Side-chain changes in an antibody Fv against azurin

The target is azurin, a small bacterial copper protein: ACDVSIEGNDSMQFNTKSIVVDKTCKEFTINLKHTGKLPKAAMGHNVVVSKKSDESAVATDGMKAGLNNDYVKAGDERVIAHTSVIGGGETDSVTFDVSKLKEGEDYAFFCSFPGHWSIMKGTIELGS

The starting design is an antibody Fv: VH: QVQLVQSGAEVKKPGASVKVSCKASGYTSDVLYIHWVRQAPGQGLEWMGYIVLNYGHTKYNEKFKGKATMTSDTSASTAYMELSSLRSDDTAVYYCARQVPLGGRTMDYWGQGTTVTVSS VL: DIVMTQSPSTLSASVGDRVTITCKASQSILFMLAWYQQKPGKAPKLLISDADRLESGVPSRFSGSGSGTEFTLTISSLQPDDFATYFCQQYLLYPWTFGQGTKLEIK

The two are predicted to dock like this:
Amino acid sequence: ACDVSIEGNDSMQFNTKSIVVDKTCKEFTINLKHTGKLPKAAMGHNVVVSKKSDESAVATDGMKAGLNNDYVKAGDERVIAHTSVIGGGETDSVTFDVSKLKEGEDYAFFCSFPGHWSIMKGTIELGS
Amino acid sequence: QVQLVQSGAEVKKPGASVKVSCKASGYTSDVLYIHWVRQAPGQGLEWMGYIVLNYGHTKYNEKFKGKATMTSDTSASTAYMELSSLRSDDTAVYYCARQVPLGGRTMDYWGQGTTVTVSS
Amino acid sequence: DIVMTQSPSTLSASVGDRVTITCKASQSILFMLAWYQQKPGKAPKLLISDADRLESGVPSRFSGSGSGTEFTLTISSLQPDDFATYFCQQYLLYPWTFGQGTKLEIK
Repeated sequence: ACDVSIEGNDSMQFNTKSIVVDKTCKEFTINLKHTGKLPKAAMGHNVVVSKKSDESAVATDGMKAGLNNDYVKAGDERVIAHTSVIGGGETDSVTFDVSKLKEGEDYAFFCSFPGHWSIMKGTIELGS
Repeated sequence: QVQLVQSGAEVKKPGASVKVSCKASGYTSDVLYIHWVRQAPGQGLEWMGYIVLNYGHTKYNEKFKGKATMTSDTSASTAYMELSSLRSDDTAVYYCARQVPLGGRTMDYWGQGTTVTVSS
Repeated sequence: DIVMTQSPSTLSASVGDRVTITCKASQSILFMLAWYQQKPGKAPKLLISDADRLESGVPSRFSGSGSGTEFTLTISSLQPDDFATYFCQQYLLYPWTFGQGTKLEIK
């Protein structure tokens, strides 16, 4: 399939550390569900996709951008895709063009909510 | 204006328990993190954990699991921290401090502190 | 746990002096660093968050800088009210941790 479902919870954890994108897909969709009860202002989650080498800078700029910008700097060209920030019981999805993932480059997904990205992160890669 | 008012000083014997309260008022958010921080005499500050006041969600510093139990009473806007099996090295000032979620930076308003003295 | 190390442990200075206190983290904490002032018998007071953001009501003679693993708190012209103990604190990873403190004393 050309999608994945990811859960984030009130313990600041995603339920996976790895996303594998089928290279036959033209587009890929990430479906995020927040399984907790805390509101987005307290324990919000998103999924942000970028090069692994950009992760820290994207997260840092996102923290400064604030919740109203989903903790992602407006127009950040390093961000391949991101969901909105959601709270407990909510869902959101993002779809991106698979061609944005280049062979030979390492990619990451993470939650950019302040304090989360060091724990809530993993790899995203093209499958064989 | 935000206020965090803590319960008064306690003197306890080893082996006893103590429950410190922290009443929050003057806030407008329905979500408030209450952190607990201790300071032993002449020592620095140690973060003990937090509770989300209206939700009861807690996170503990592993050092204090089994020693501290954090609870809340939403109707009273009050957070509690109970210390069990007290020892002399539990003697400290215990602070509560708030964190406004998110864009909230860290602990921006502190209670006055509760001195707990454990002596035989 | 992220270890926060402050230097110096004690600093003697005169009113009007420029002083600098340093805080070093055992691993990168990005900009997630706060500075607190504590006077005897009182709770700590937040001065600076996010390494360089001055909290409301804090005099402009206080400033912070740094990122990653090294941070400084600077008081550009000491006033009598500034003699206190200062703590840095990281809030990137749990458990949150503090530096051991710097006592600023009048010379």

Every structure and every effect on binding described here is computed rather than measured. Binder residues carry H: or L: for the heavy or light chain and are numbered sequentially along each; residues without a prefix are azurin's.

The heavy chain sits where an azurin loop runs into a helix. H:Val31 lies against Pro39 and Ala42, H:Tyr55 against Leu38 and Pro39, and H:Pro101 against Ala41 and Ala42. H:Tyr33 and H:His57 form hydrogen bonds to the backbones of Ala42 and Asp10, respectively. In the light chain, L:Phe31 and L:Met32 together cover the helical residues Thr60, Met63 and Lys64, while L:Leu30 meets Trp117 and L:Tyr94 meets Met12. Each mutant is compared with the parent sequence, meaning the best design so far.

1. H:Y50W with L:F31Y, against the parent sequence: predicted weaker. H:Tyr50 only grazes Met43, whereas L:Phe31 rests on three helical residues. A larger ring or an added hydroxyl may fit poorly, but the mutant has no reliable pose to show which. Neither change is kept.

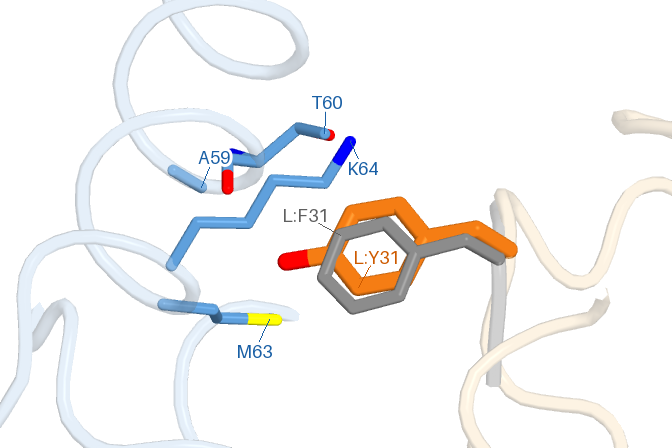
L:F31Y laid onto the parent's pose near Ala59, Thr60, Met63 and Lys64, with the old side chain gray, the new one orange and azurin's residues blue. Throughout, dashed lines are the polar contacts of just the one model drawn; the description keeps to bonds found in a majority of the models.

2. The H:H57Y and L:Y94A mutant is predicted to fall far short of the parent sequence. H:His57 packs against Asp10 and Leu38 besides making its hydrogen bond. The new contacts are uncertain, but tyrosine may be too long to keep that bond, and alanine lacks the ring that covers Met12.

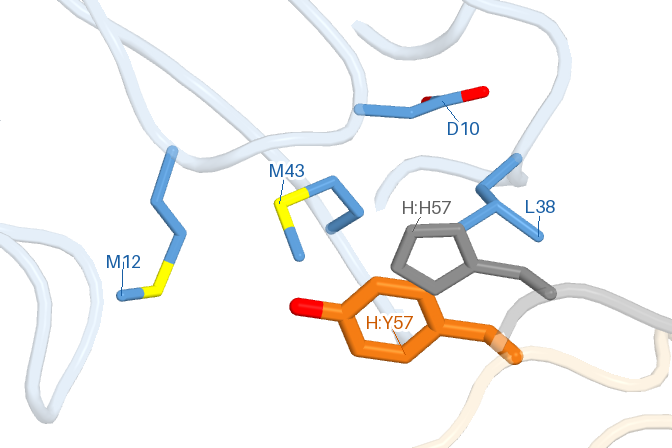
H:H57Y beside Asp10, Met12, Leu38 and Met43.

3. With H:H57K alone, binding is expected to decrease sharply. Lysine might seem a natural partner for Asp10, but the histidine bonds to that residue's backbone. The mutant cannot be placed with confidence; plausibly, this CDR-H2 site prefers a compact polar ring to a flexible, charged chain.

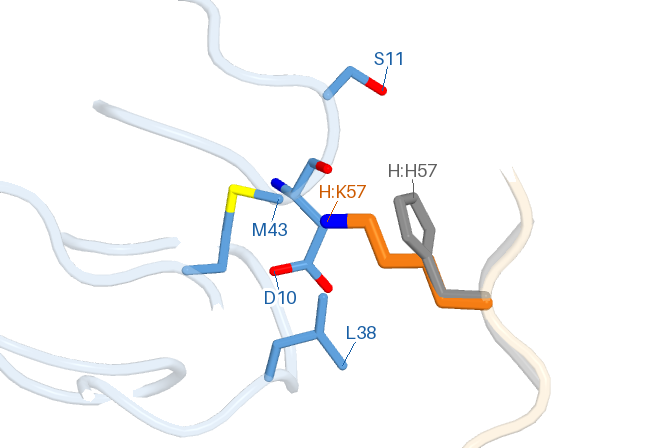
H:H57K laid onto the parent's pose near Asp10, Ser11, Leu38 and Met43.

4. For H:Y55Q with L:M32K, the prediction is much reduced binding. The original side chains cover nonpolar surface: Leu38 and Pro39 for the tyrosine, Met63 for the methionine. Polar or charged replacements probably suit these patches badly, though no dependable pose confirms it.

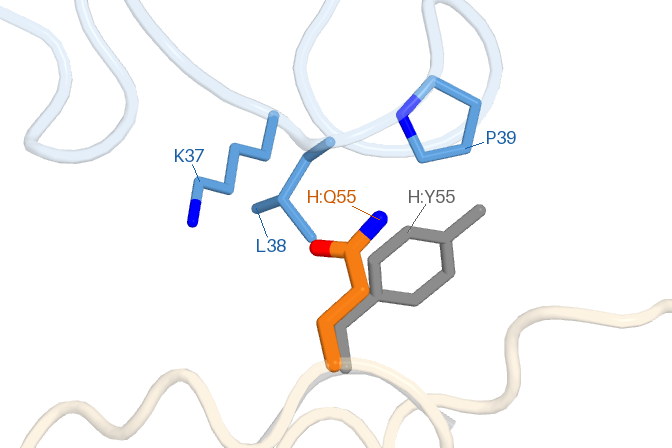
H:Y55Q laid onto the parent's pose near Lys37, Leu38 and Pro39.

5. As for H:V52W with L:L93I, modelled binding suffers greatly. H:Val52 just brushes Leu38, as L:Leu93 does Ser118. Tryptophan may overfill the available space, but the mutant's placement is unclear and the isoleucine could also contribute.

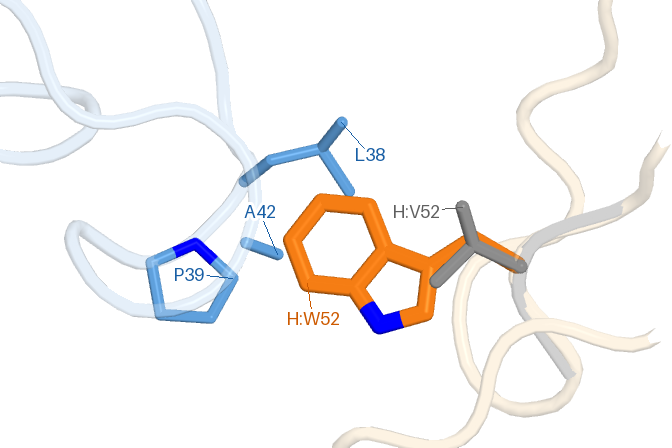
H:V52W laid onto the parent's pose near Leu38, Pro39 and Ala42.

6. H:Y33R with H:L102F, against the parent sequence: predicted far weaker. H:Leu102 has no steady hold on azurin, while H:Tyr33 both packs and bonds at Ala42. No trustworthy pose emerges, but putting a charge against that small nonpolar residue may be costly.

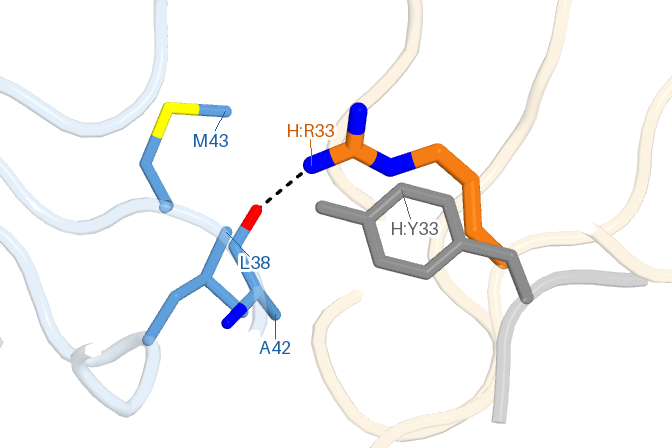
H:Y33R beside Leu38, Ala42 and Met43.

7. The H:V31M and H:Y33R mutant is predicted to underperform the parent sequence by a wide margin. Both changes replace CDR-H1 residues that touch Ala42, and the new contacts are again unresolved. Suspicion falls on the arginine shared with the previous mutant, although it is never tested alone.

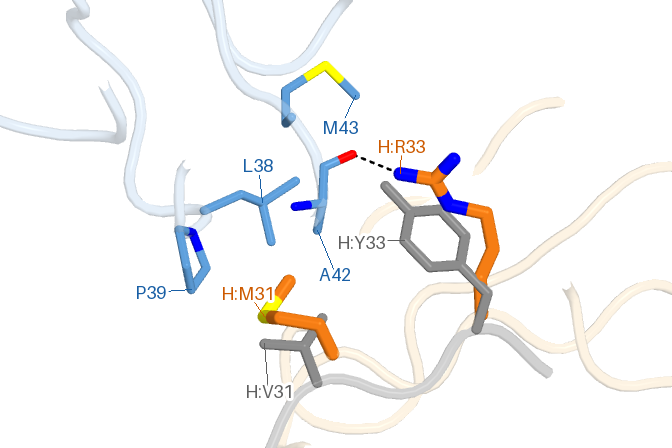
H:V31M and H:Y33R beside Leu38, Pro39, Ala42 and Met43.

8. With H:Y33F, binding is expected to increase. The ring stays against Ala42 but gives up its hydrogen bond, and H:Pro101 loses contact with Ala41. These losses do not explain the gain; perhaps the hydroxyl's bond does little to repay the cost of shedding water. This mutant becomes the parent sequence.

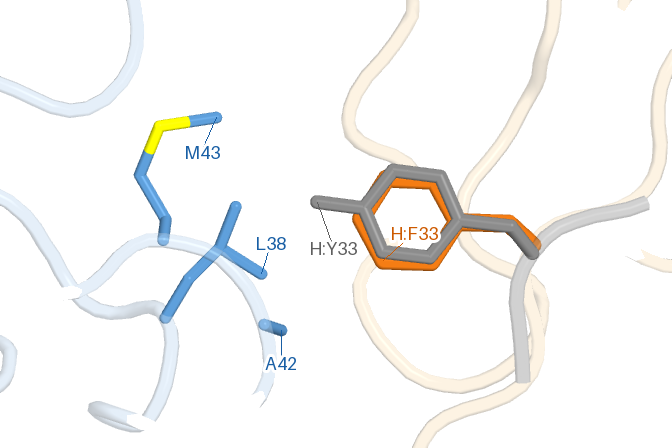
H:Y33F beside Leu38, Ala42 and Met43.

9. For H:V52L with L:L92N, the prediction is greatly enhanced binding. H:Val52 by now rests on Leu38, and the longer leucine reaches Ala42 as well. In CDR-L3, a leucine that only skims Gly115 and Ser118 gives way to an asparagine hydrogen-bonded to Trp117. H:Pro101 also regains Ala41. Either change could drive the gain, and both are carried forward.

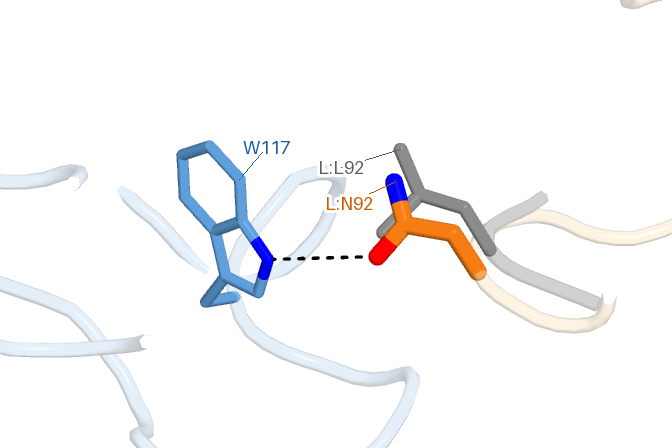
L:L92N beside Trp117.

10. As for L:L30N, computed binding suffers badly. The asparagine bonds to Thr60 but gives up leucine's packing on Trp117. The bond from L:Asn92 to Trp117 also goes, as does a contact between L:Leu93 and Ile119. A nonpolar side chain here seems to help seat the neighboring CDR-L3.

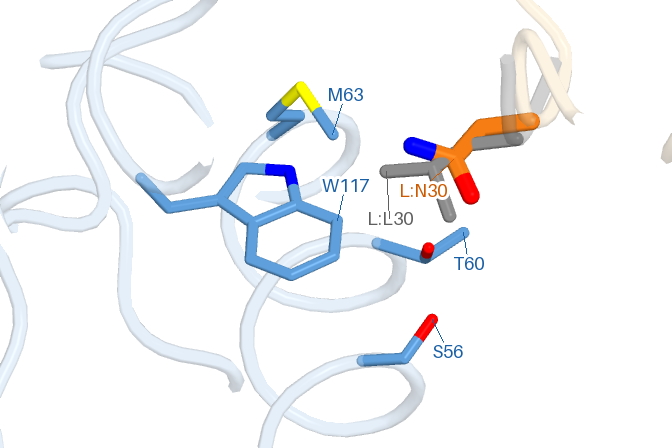
L:L30N among Ser56, Thr60, Met63 and Trp117.

11. H:P101I with L:L30Q, against the parent sequence: predicted far weaker. Isoleucine keeps the contact with Ala41, and glutamine touches Trp117 while bonding to Thr60. Yet L:Asn92 again loses its bond. An amide at L:30 may disturb the local fit, though removing proline could also loosen CDR-H3.

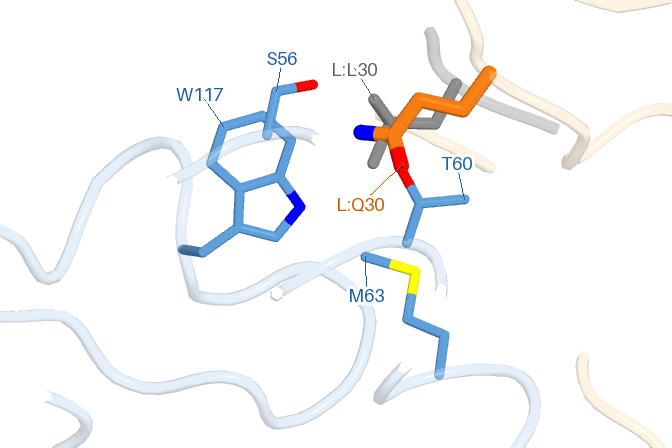
L:L30Q among Ser56, Thr60, Met63 and Trp117.

12. The H:F33Y and L:F31I mutant roughly parallels the parent sequence in predicted binding. Tyrosine trades packing on Ala42 for the backbone bond. Isoleucine holds Thr60 and Met63 but not Lys64, and L:Leu30 gains Ser56. Since phenylalanine outdoes tyrosine in mutant 8, the two changes may offset each other. The parent sequence stays.

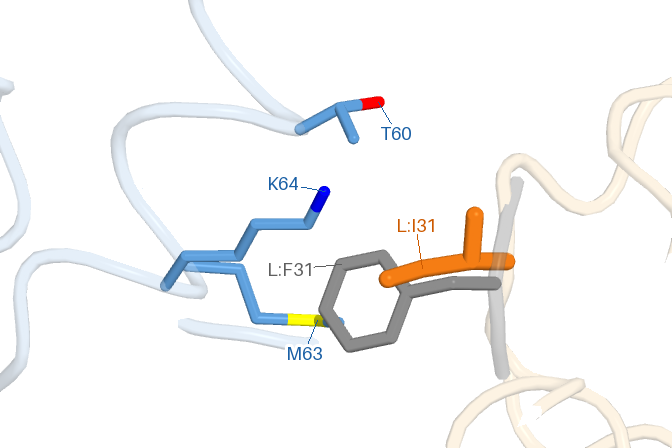
L:F31I beside Thr60, Met63 and Lys64.

13. With H:Y50I and L:F31M, binding is expected to drop steeply. Two rings go, one near Met43 and one lying on the helix at Thr60, Met63 and Lys64. H:Tyr50 may matter more than its faint contact suggests, or methionine may be too flexible; without a reliable pose, the cause stays open.

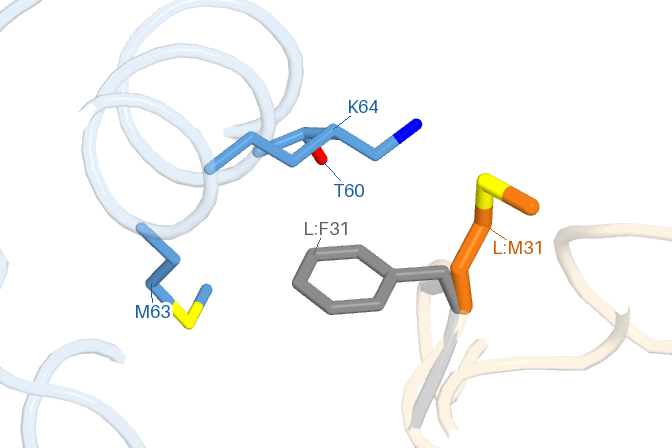
L:F31M laid onto the parent's pose near Thr60, Met63 and Lys64.

14. For H:V31I with H:F33M, the prediction is much poorer binding. Where valine touches Pro39, Ala41 and Ala42, isoleucine keeps only Pro39, and methionine makes no lasting contact in place of the ring on Ala42. H:Leu52 also leaves Leu38, and L:Asn92 loses its bond to Trp117. Both replacements are nonpolar, so shape appears to matter too.

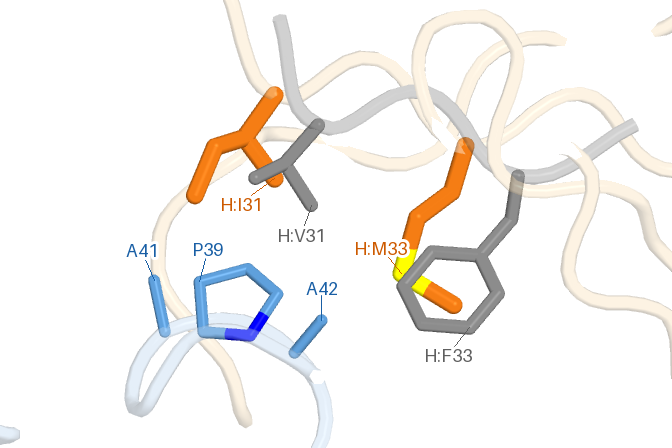
H:V31I and H:F33M beside Pro39, Ala41 and Ala42.

15. As for L:F31I with L:M32L, modelled binding improves. Isoleucine covers Thr60 and Lys64, leaving Met63 to the leucine, which keeps methionine's contact there. L:Leu30 gains Ser56, and L:Asn92 exchanges its bond to Trp117 for one from its own backbone to Ser118. The two branched side chains may fit the helix better as a pair, and both are kept.

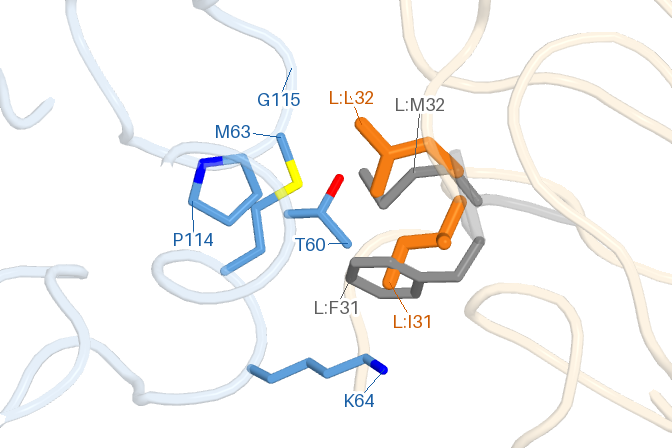
L:F31I and L:M32L near Thr60, Met63, Lys64, Pro114 and Gly115.

The best design carries H:Y33F, H:V52L, L:F31I, L:M32L and L:L92N, and is predicted to bind far better than the start: VH: QVQLVQSGAEVKKPGASVKVSCKASGYTSDVLFIHWVRQAPGQGLEWMGYILLNYGHTKYNEKFKGKATMTSDTSASTAYMELSSLRSDDTAVYYCARQVPLGGRTMDYWGQGTTVTVSS VL: DIVMTQSPSTLSASVGDRVTITCKASQSILILLAWYQQKPGKAPKLLISDADRLESGVPSRFSGSGSGTEFTLTISSLQPDDFATYFCQQYNLYPWTFGQGTKLEIK

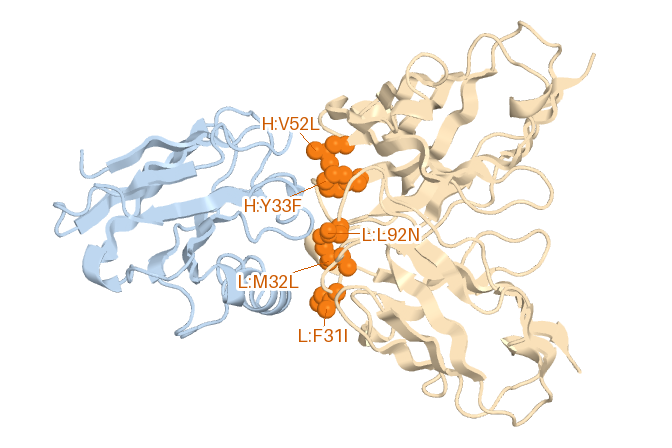
The final complex, with azurin pale blue, the binder pale orange and the side chains that differ from the start as orange spheres.

The predictions favor closely fitted, mostly nonpolar side chains against azurin. Around Leu38, Pro39, Ala41 and Ala42, that means compact H:Val31 and H:Pro101, rings at H:Phe33, H:Tyr55 and H:His57, and a medium-sized H:Leu52. Along the helical surface from Ser56 to Lys64, they favor branched aliphatic residues at L:30, L:31 and L:32, with L:Leu30 also covering Trp117. L:Leu93 on Ile119 and L:Tyr94 on Met12 extend the packing, while L:Asn92 bonds to Ser118 and H:Arg105 to the backbone of Met63.

The clearest things to avoid are lysine at H:57 and asparagine at L:30, each tested alone. Paired changes also argue against charge at H:33 or L:32, tryptophan at H:52, and removing the rings at H:33, H:50, H:55 or L:94. An extra hydrogen bond is no assurance of stronger predicted binding, especially when it displaces nonpolar packing.